# Substitutions in a minibinder against an MgsA AAA+ ATPase C-terminal domain-containing protein

The target was the MgsA AAA+ ATPase C-terminal domain-containing protein of Biomphalaria glabrata.

Target sequence: MRGSDASAALYWMTRMLEGGENPLFIARRLVIFASEDIGLADPAALNLAVATHQACQFIGMPECNLNLAHCVIYLARAPKSTEVLQALQAARKCVQSHQGALPPVPLHLRNAPNKFLKNLGNDLL

Starting binder: MSRRRTSSLVRWFAFAFLRREARKSGGRLTPGDLSIADPAIAALVRRGELDPDAVEEELDRLRAERAR

A model of the two together, with the target as the first chain:
């Protein structure tokens, strides 16, 4: 099953590249996929995806197609979790549920929190 | 229930390719285009659960052309 998904992903990626698609567009999606669909299930996935993007910038086509293929196979086979995506969506809903637009940060908090924290530390309790 | 879904990676690459092909003739991604990628996707489109315009927007976001 995982090999089937990797083969299908490589097929469509190859069709994109043969059609002149920008390899950085592909690499950018792989970086997003590494966090969105894999997340904490395989923490190394994001590092590989970012390295792949950098390799595509340094090398370019046609040689970076191997870097892309390497990353696609890894991500297709990696265990999946949407936990990070779901947590982010929940946090956004929490923020957005505050009666319309969030109020501006009160003026006394924009500068005063740093001063307050400094004074607290200097007082030594 | 026993049907397997096409992985999101496969779907995204297929959708991106099909959109690029549609744009060569001046068009946009259509429900028919999405249906070519996978029978499960075709079912979602027919039920109104997958919107070609939403797919177009996400693909545009990934290109970051609007942010340059």

All structures and outcomes below were computed, and none was measured experimentally.

Mutant 1. L9M altered the binder's first helix, where L9 lay against target A9 and F33. The mutant scored above the starting design and became the incumbent. In a shifted pose, M9 kept F33 and reached target L75 and A76, while binder W12 gained target F33 and binder D33 hydrogen-bonded to target Y11. Methionine's longer, flexible side chain probably fitted this hydrophobic patch better.

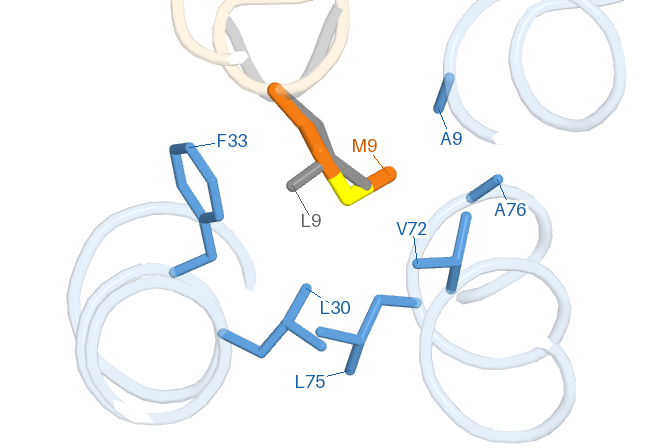
L9M near target A9, L30, F33, V72, L75 and A76, with the old side chain gray, the new one orange and target residues blue. Here and below, any dashes link polar atoms that lie close in one sampled model; the text goes by what most predictions agree on, which may be fewer bonds.

Mutant 2. S8R replaced a first-helix serine hydrogen-bonded to target D37, and I41L changed a third-helix residue with no stable target contact. The pair was disfavored by the calculation and was dropped. No reliable pose emerged, so contacts could not explain the result.

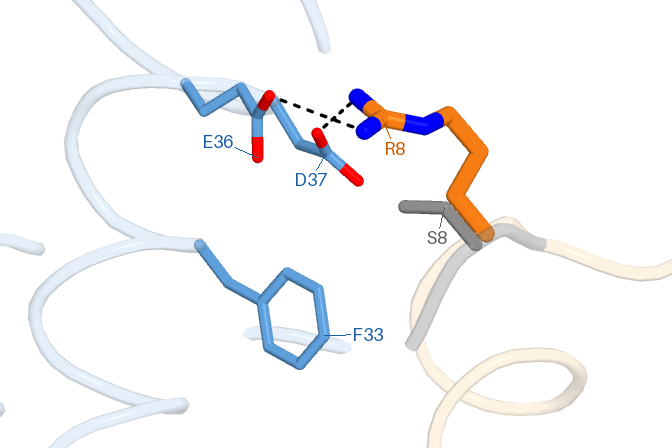
S8R with target F33, E36 and D37.

Mutant 3. A14V changed a first-helix alanine resting on target W12, and D38Y a loop residue that grazed target R2. The mutant scored far below the incumbent. Its pose was uncertain; either larger side chain might have crowded the interface.

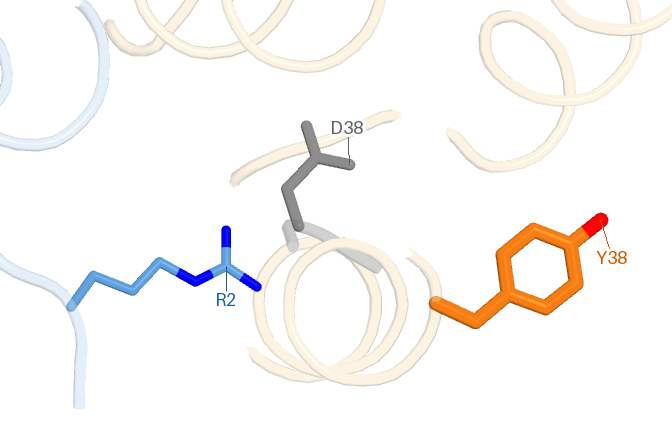
D38Y, overlaid on the earlier design's pose, with target R2.

Mutant 4. T6Y, S8R and S35I were combined. Binder S8 hydrogen-bonded to target D37, whereas T6, in a loop, and S35, in the second helix, had no lasting contacts. This mutant was predicted to bind better and became the incumbent. The pose moved: Y6 lay on target A8, R8 formed salt bridges with target E36 and D37, and binder S7 hydrogen-bonded to target D5. I35 made no steady contact. Charge pairing and added packing plausibly helped, although S8R had also been part of the disfavored mutant 2.

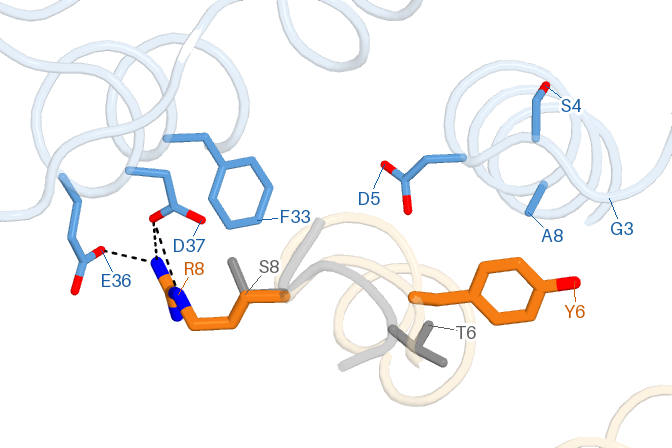
S8R and T6Y with target G3, S4, D5, A8, F33, E36 and D37.

Mutant 5. R20L replaced a first-helix arginine that touched target G20 and E21 and hydrogen-bonded to the backbone of G19 and G20. E49D shortened a loop residue lacking steady contacts. The calculation favored the pair, and both were kept. L20 packed against target M16, G19 and E21, while D49 formed no stable contact. Nonpolar packing on M16 may have outweighed the lost hydrogen bonds.

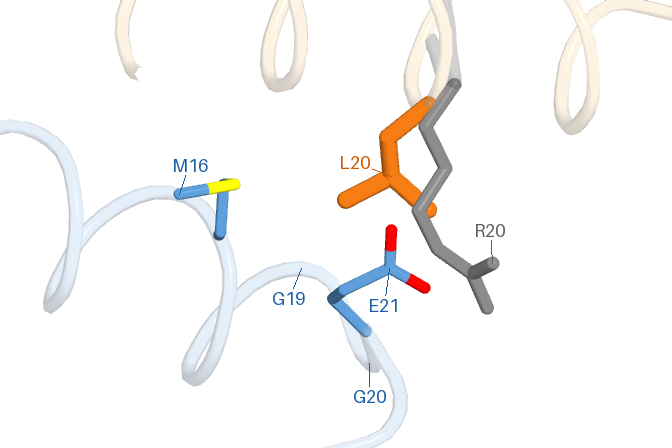
R20L with target M16, G19, G20 and E21.

Mutant 6. R8A removed the binder's salt-bridge partner for target D37, and A40Q enlarged a third-helix residue lying on target Y11 and W12. By the model, this mutant was less likely to bind, and the incumbent stood. A8 only brushed target F33 and D37, whereas Q40 retained the alanine's contacts. Loss of the charge pair was the likelier cause.

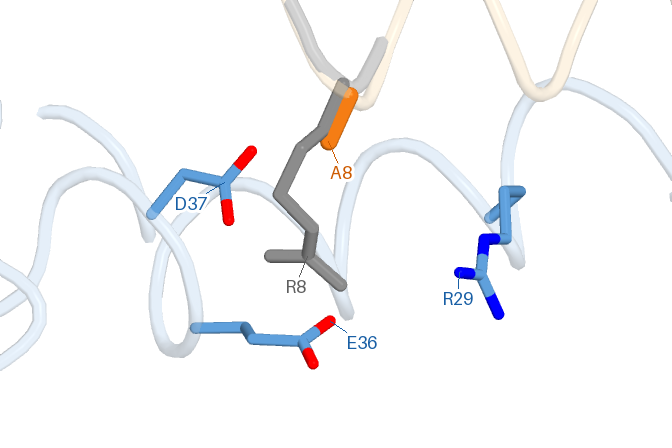
R8A with target R29, E36 and D37.

Mutant 7. R8S, M9L and L20R restored starting residues. In the incumbent, R8 paired with target D37, M9 touched F33, L75 and A76, and L20 touched M16, G19 and E21. The mutant scored below the incumbent. The pose shifted, S8 offered only a hydrogen bond to D37, L9 lost L75 and A76, and R20 traded M16 for backbone hydrogen bonds. Any of these could have contributed.

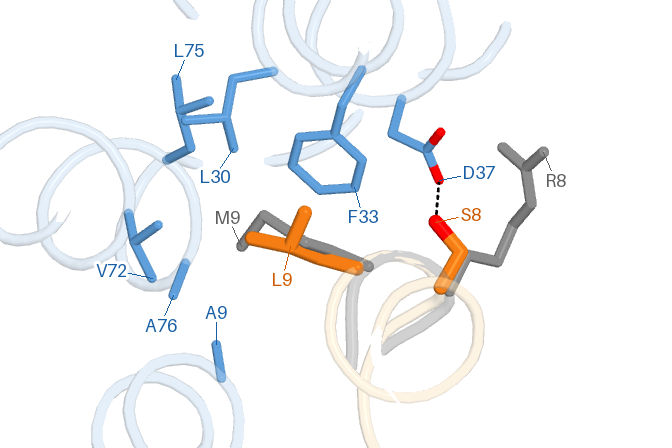
M9L and R8S with target A9, L30, F33, D37, V72, L75 and A76.

Mutant 8. M9L, at the residue touching target F33, L75 and A76, was paired with F17T, at a first-helix ring lying across target W12, R15 and M16. Predicted binding was worse, and neither was kept. In an altered pose, L9 again lost L75 and A76. T17 hydrogen-bonded to the backbone of target W12 but no longer reached M16. Reduced hydrophobic packing was the probable cost.

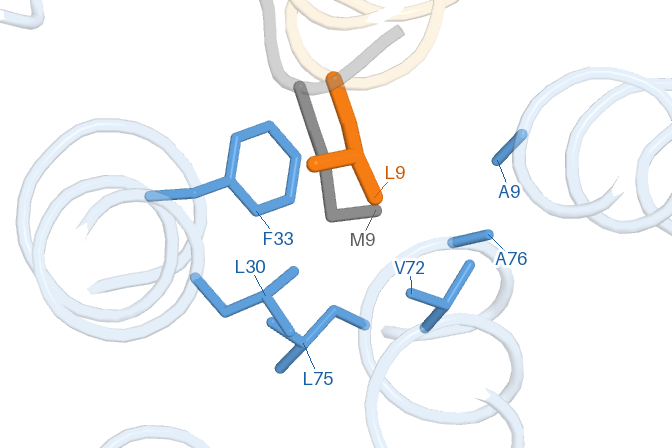
M9L with target A9, L30, F33, V72, L75 and A76.

Mutant 9. M9F placed a ring where methionine met target F33, L75 and A76, and V10I enlarged its neighbor, which sat on target D5, A8 and A9. The calculation strongly disfavored this mutant. I10 kept the valine's contacts and F9 added target A9, L30 and V72, but the pose shifted and binder S7 lost its backbone hydrogen bond to target D5. The extra bulk may have displaced the helix.

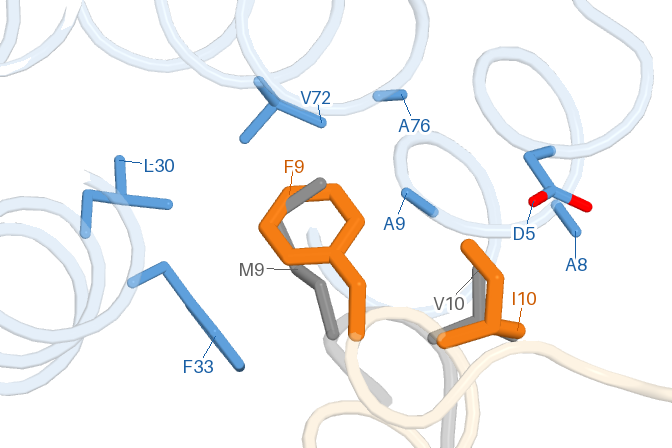
M9F and V10I with target D5, A8, A9, L30, F33, V72 and A76.

Mutant 10. F13M replaced a first-helix ring that contacted target A9, M13, M16, I26, L30, F33 and V72. R47D reversed a third-helix charge with no steady partner. The mutant scored above the incumbent and replaced it. Binder M13 retained only target A9, M13 and M16, D47 grazed target R2, and binder Y6 gained a hydrogen bond to the backbone of target G3. The reduced packing did not explain the gain, though relief of crowding or a more suitable charge near R2 might have.

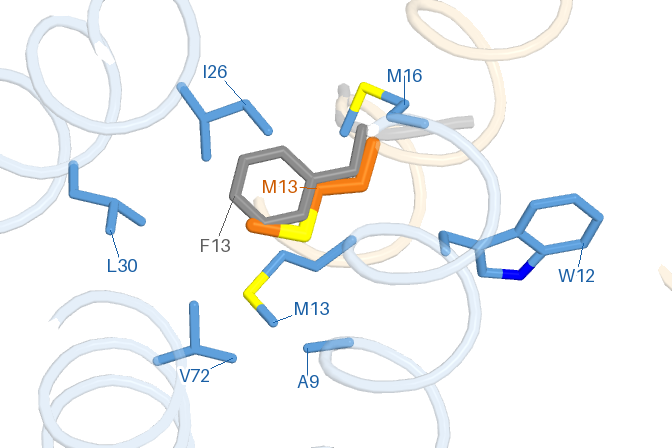
F13M with target A9, W12, M13, M16, I26, L30 and V72.

Mutant 11. M9Q, R19Q and A40L were made together. Binder M9 contacted target F33, L75 and A76, R19 in the same helix skimmed F25, and A40 rested on Y11 and W12. The model rated binding less likely, so all were discarded. Q9 touched only target A9 and F33, Q19 had no steady contact, and L40 kept the alanine's partners. A polar amide probably suited the hydrophobic patch poorly, and new salt bridges from binder E65 to target R28 and R29 did not compensate.

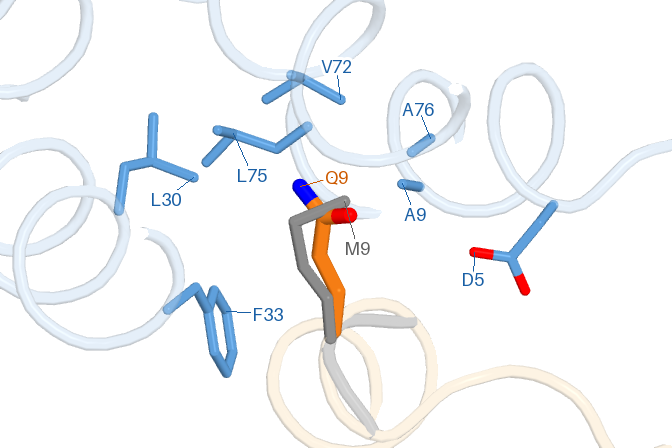
M9Q with target D5, A9, L30, F33, V72, L75 and A76.

Mutant 12. Y6T, M9L and D49E restored starting residues. By now binder Y6 lay on target R2, D5 and A8 and hydrogen-bonded to G3, D49 formed a salt bridge with R2, and M9 still met F33, L75 and A76. The mutant was predicted to bind far worse and was dropped. The pose moved, T6 and E49 had no stable contacts, and binder S7 lost target D5. L9 did reach L75 and A76 here, suggesting that much of the cost lay in releasing the target's N-terminal segment.

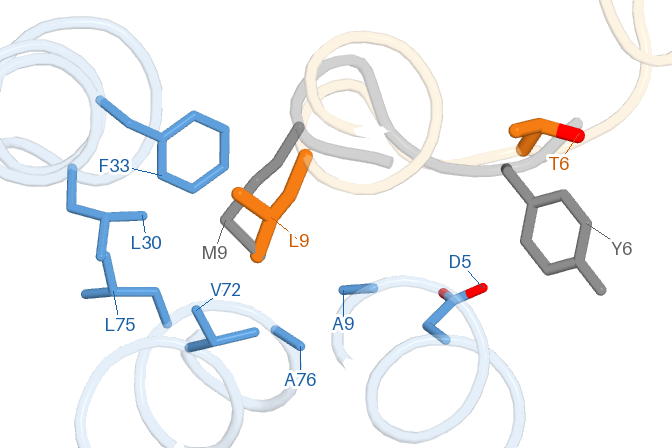
M9L and Y6T with target D5, A9, L30, F33, V72, L75 and A76.

Mutant 13. A16K altered a first-helix alanine against target M16, and A40V the alanine against target Y11 and W12. The pair fell far below the incumbent in score. No dependable pose was obtained. Because larger residues at position 40 had preserved its contacts, a long, charged lysine against M16 was the more plausible problem.

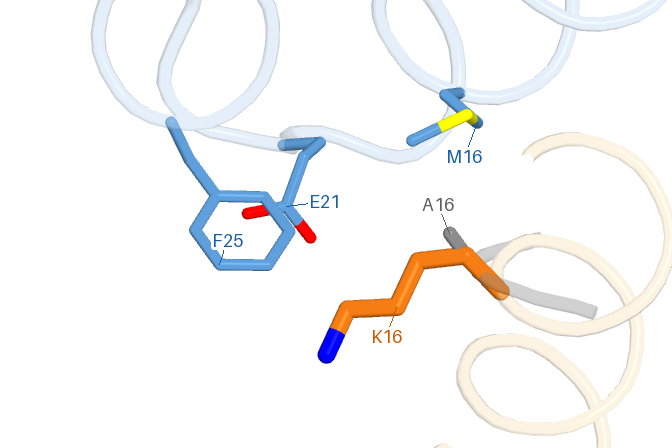
A16K with target M16, E21 and F25.

Mutant 14. I41L changed a residue that now packed on target W12, and E56Q neutralized a fourth-helix residue without steady contacts. This mutant was more likely to bind, by the model, and became the incumbent. L41 still lay on W12, Q56 made no stable contact, and binder A40 lost target Y11. The contacts did not account for the gain. I41L had been in the disfavored mutant 2, so its effect may depend on context.

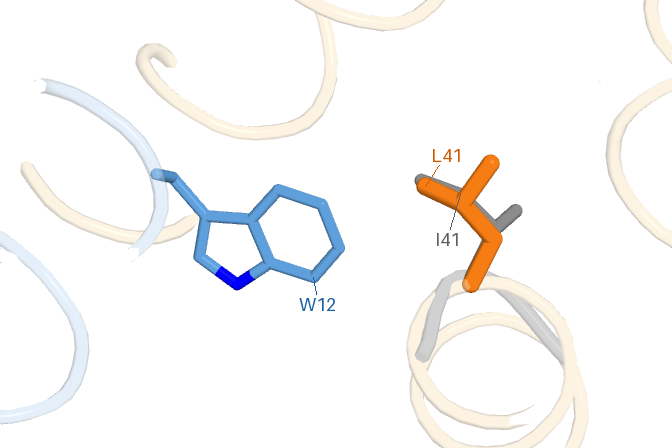
I41L with target W12.

Mutant 15. R5Y replaced a loop arginine that grazed target R2, and M9Y the methionine on target F33, L75 and A76. The calculation disfavored the pair, leaving the incumbent in place. Y5 had no steady contact. Y9 added target A9, L30 and V72 and hydrogen-bonded to the V72 backbone. As with phenylalanine, the rigid ring may have fitted poorly despite touching more of the target.

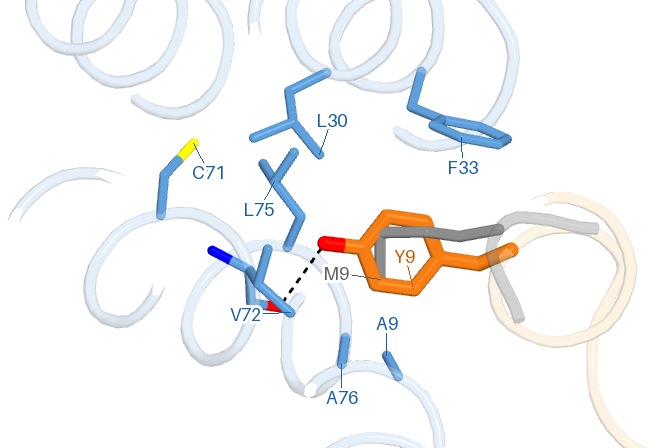
M9Y with target A9, L30, F33, C71, V72, L75 and A76.

Mutant 16. R5L alone changed the arginine that grazed target R2. The score was essentially unchanged, and the substitution was not kept. L5 also made only glancing contact with R2. This position apparently mattered little, which pointed toward M9Y as the cost in mutant 15.

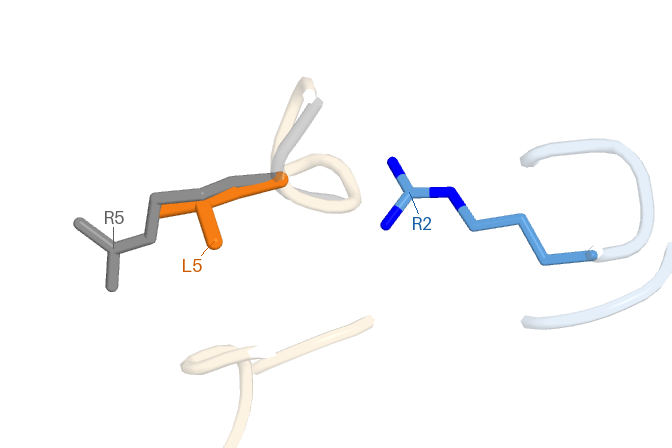
R5L with target R2.

The best design was mutant 14, carrying T6Y, S8R, L9M, F13M, R20L, S35I, I41L, R47D, E49D and E56Q. It scored far above the starting design, and its interface was predicted with confidence.

Final binder: MSRRRYSRMVRWMAFAFLRLEARKSGGRLTPGDLIIADPALAALVRDGDLDPDAVQEELDRLRAERAR

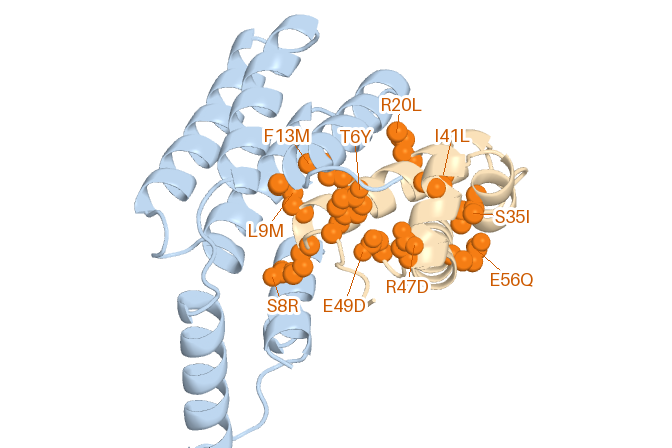
The final complex, with the target pale blue, the binder pale orange and side chains that differ from the start as orange spheres.

The predictions favored a largely hydrophobic first helix on the binder. The clearest preference was for flexible methionine at position 9, against target F33, L75 and A76. Binder V10 covered target D5, A8 and A9, and binder W12 covered F25, R29 and F33. Binder M13, A16, F17 and L20 surrounded target M16, while binder A14, A40, L41 and L44 helped enclose target W12.

Around this core, the favored designs had arginine at position 8 for target E36 and D37, tyrosine at 6 and serine at 7 for the target's N-terminal segment, and aspartates at 38 and 49 for target R15 and R2, respectively. The calculation disfavored mutants with aromatic residues, glutamine or leucine at position 9, larger residues at 14 or 16, threonine at 17, or small residues at 6 or 8. Most of these preferences were inferred from combined substitutions, and more contacts did not by themselves mean better predicted binding.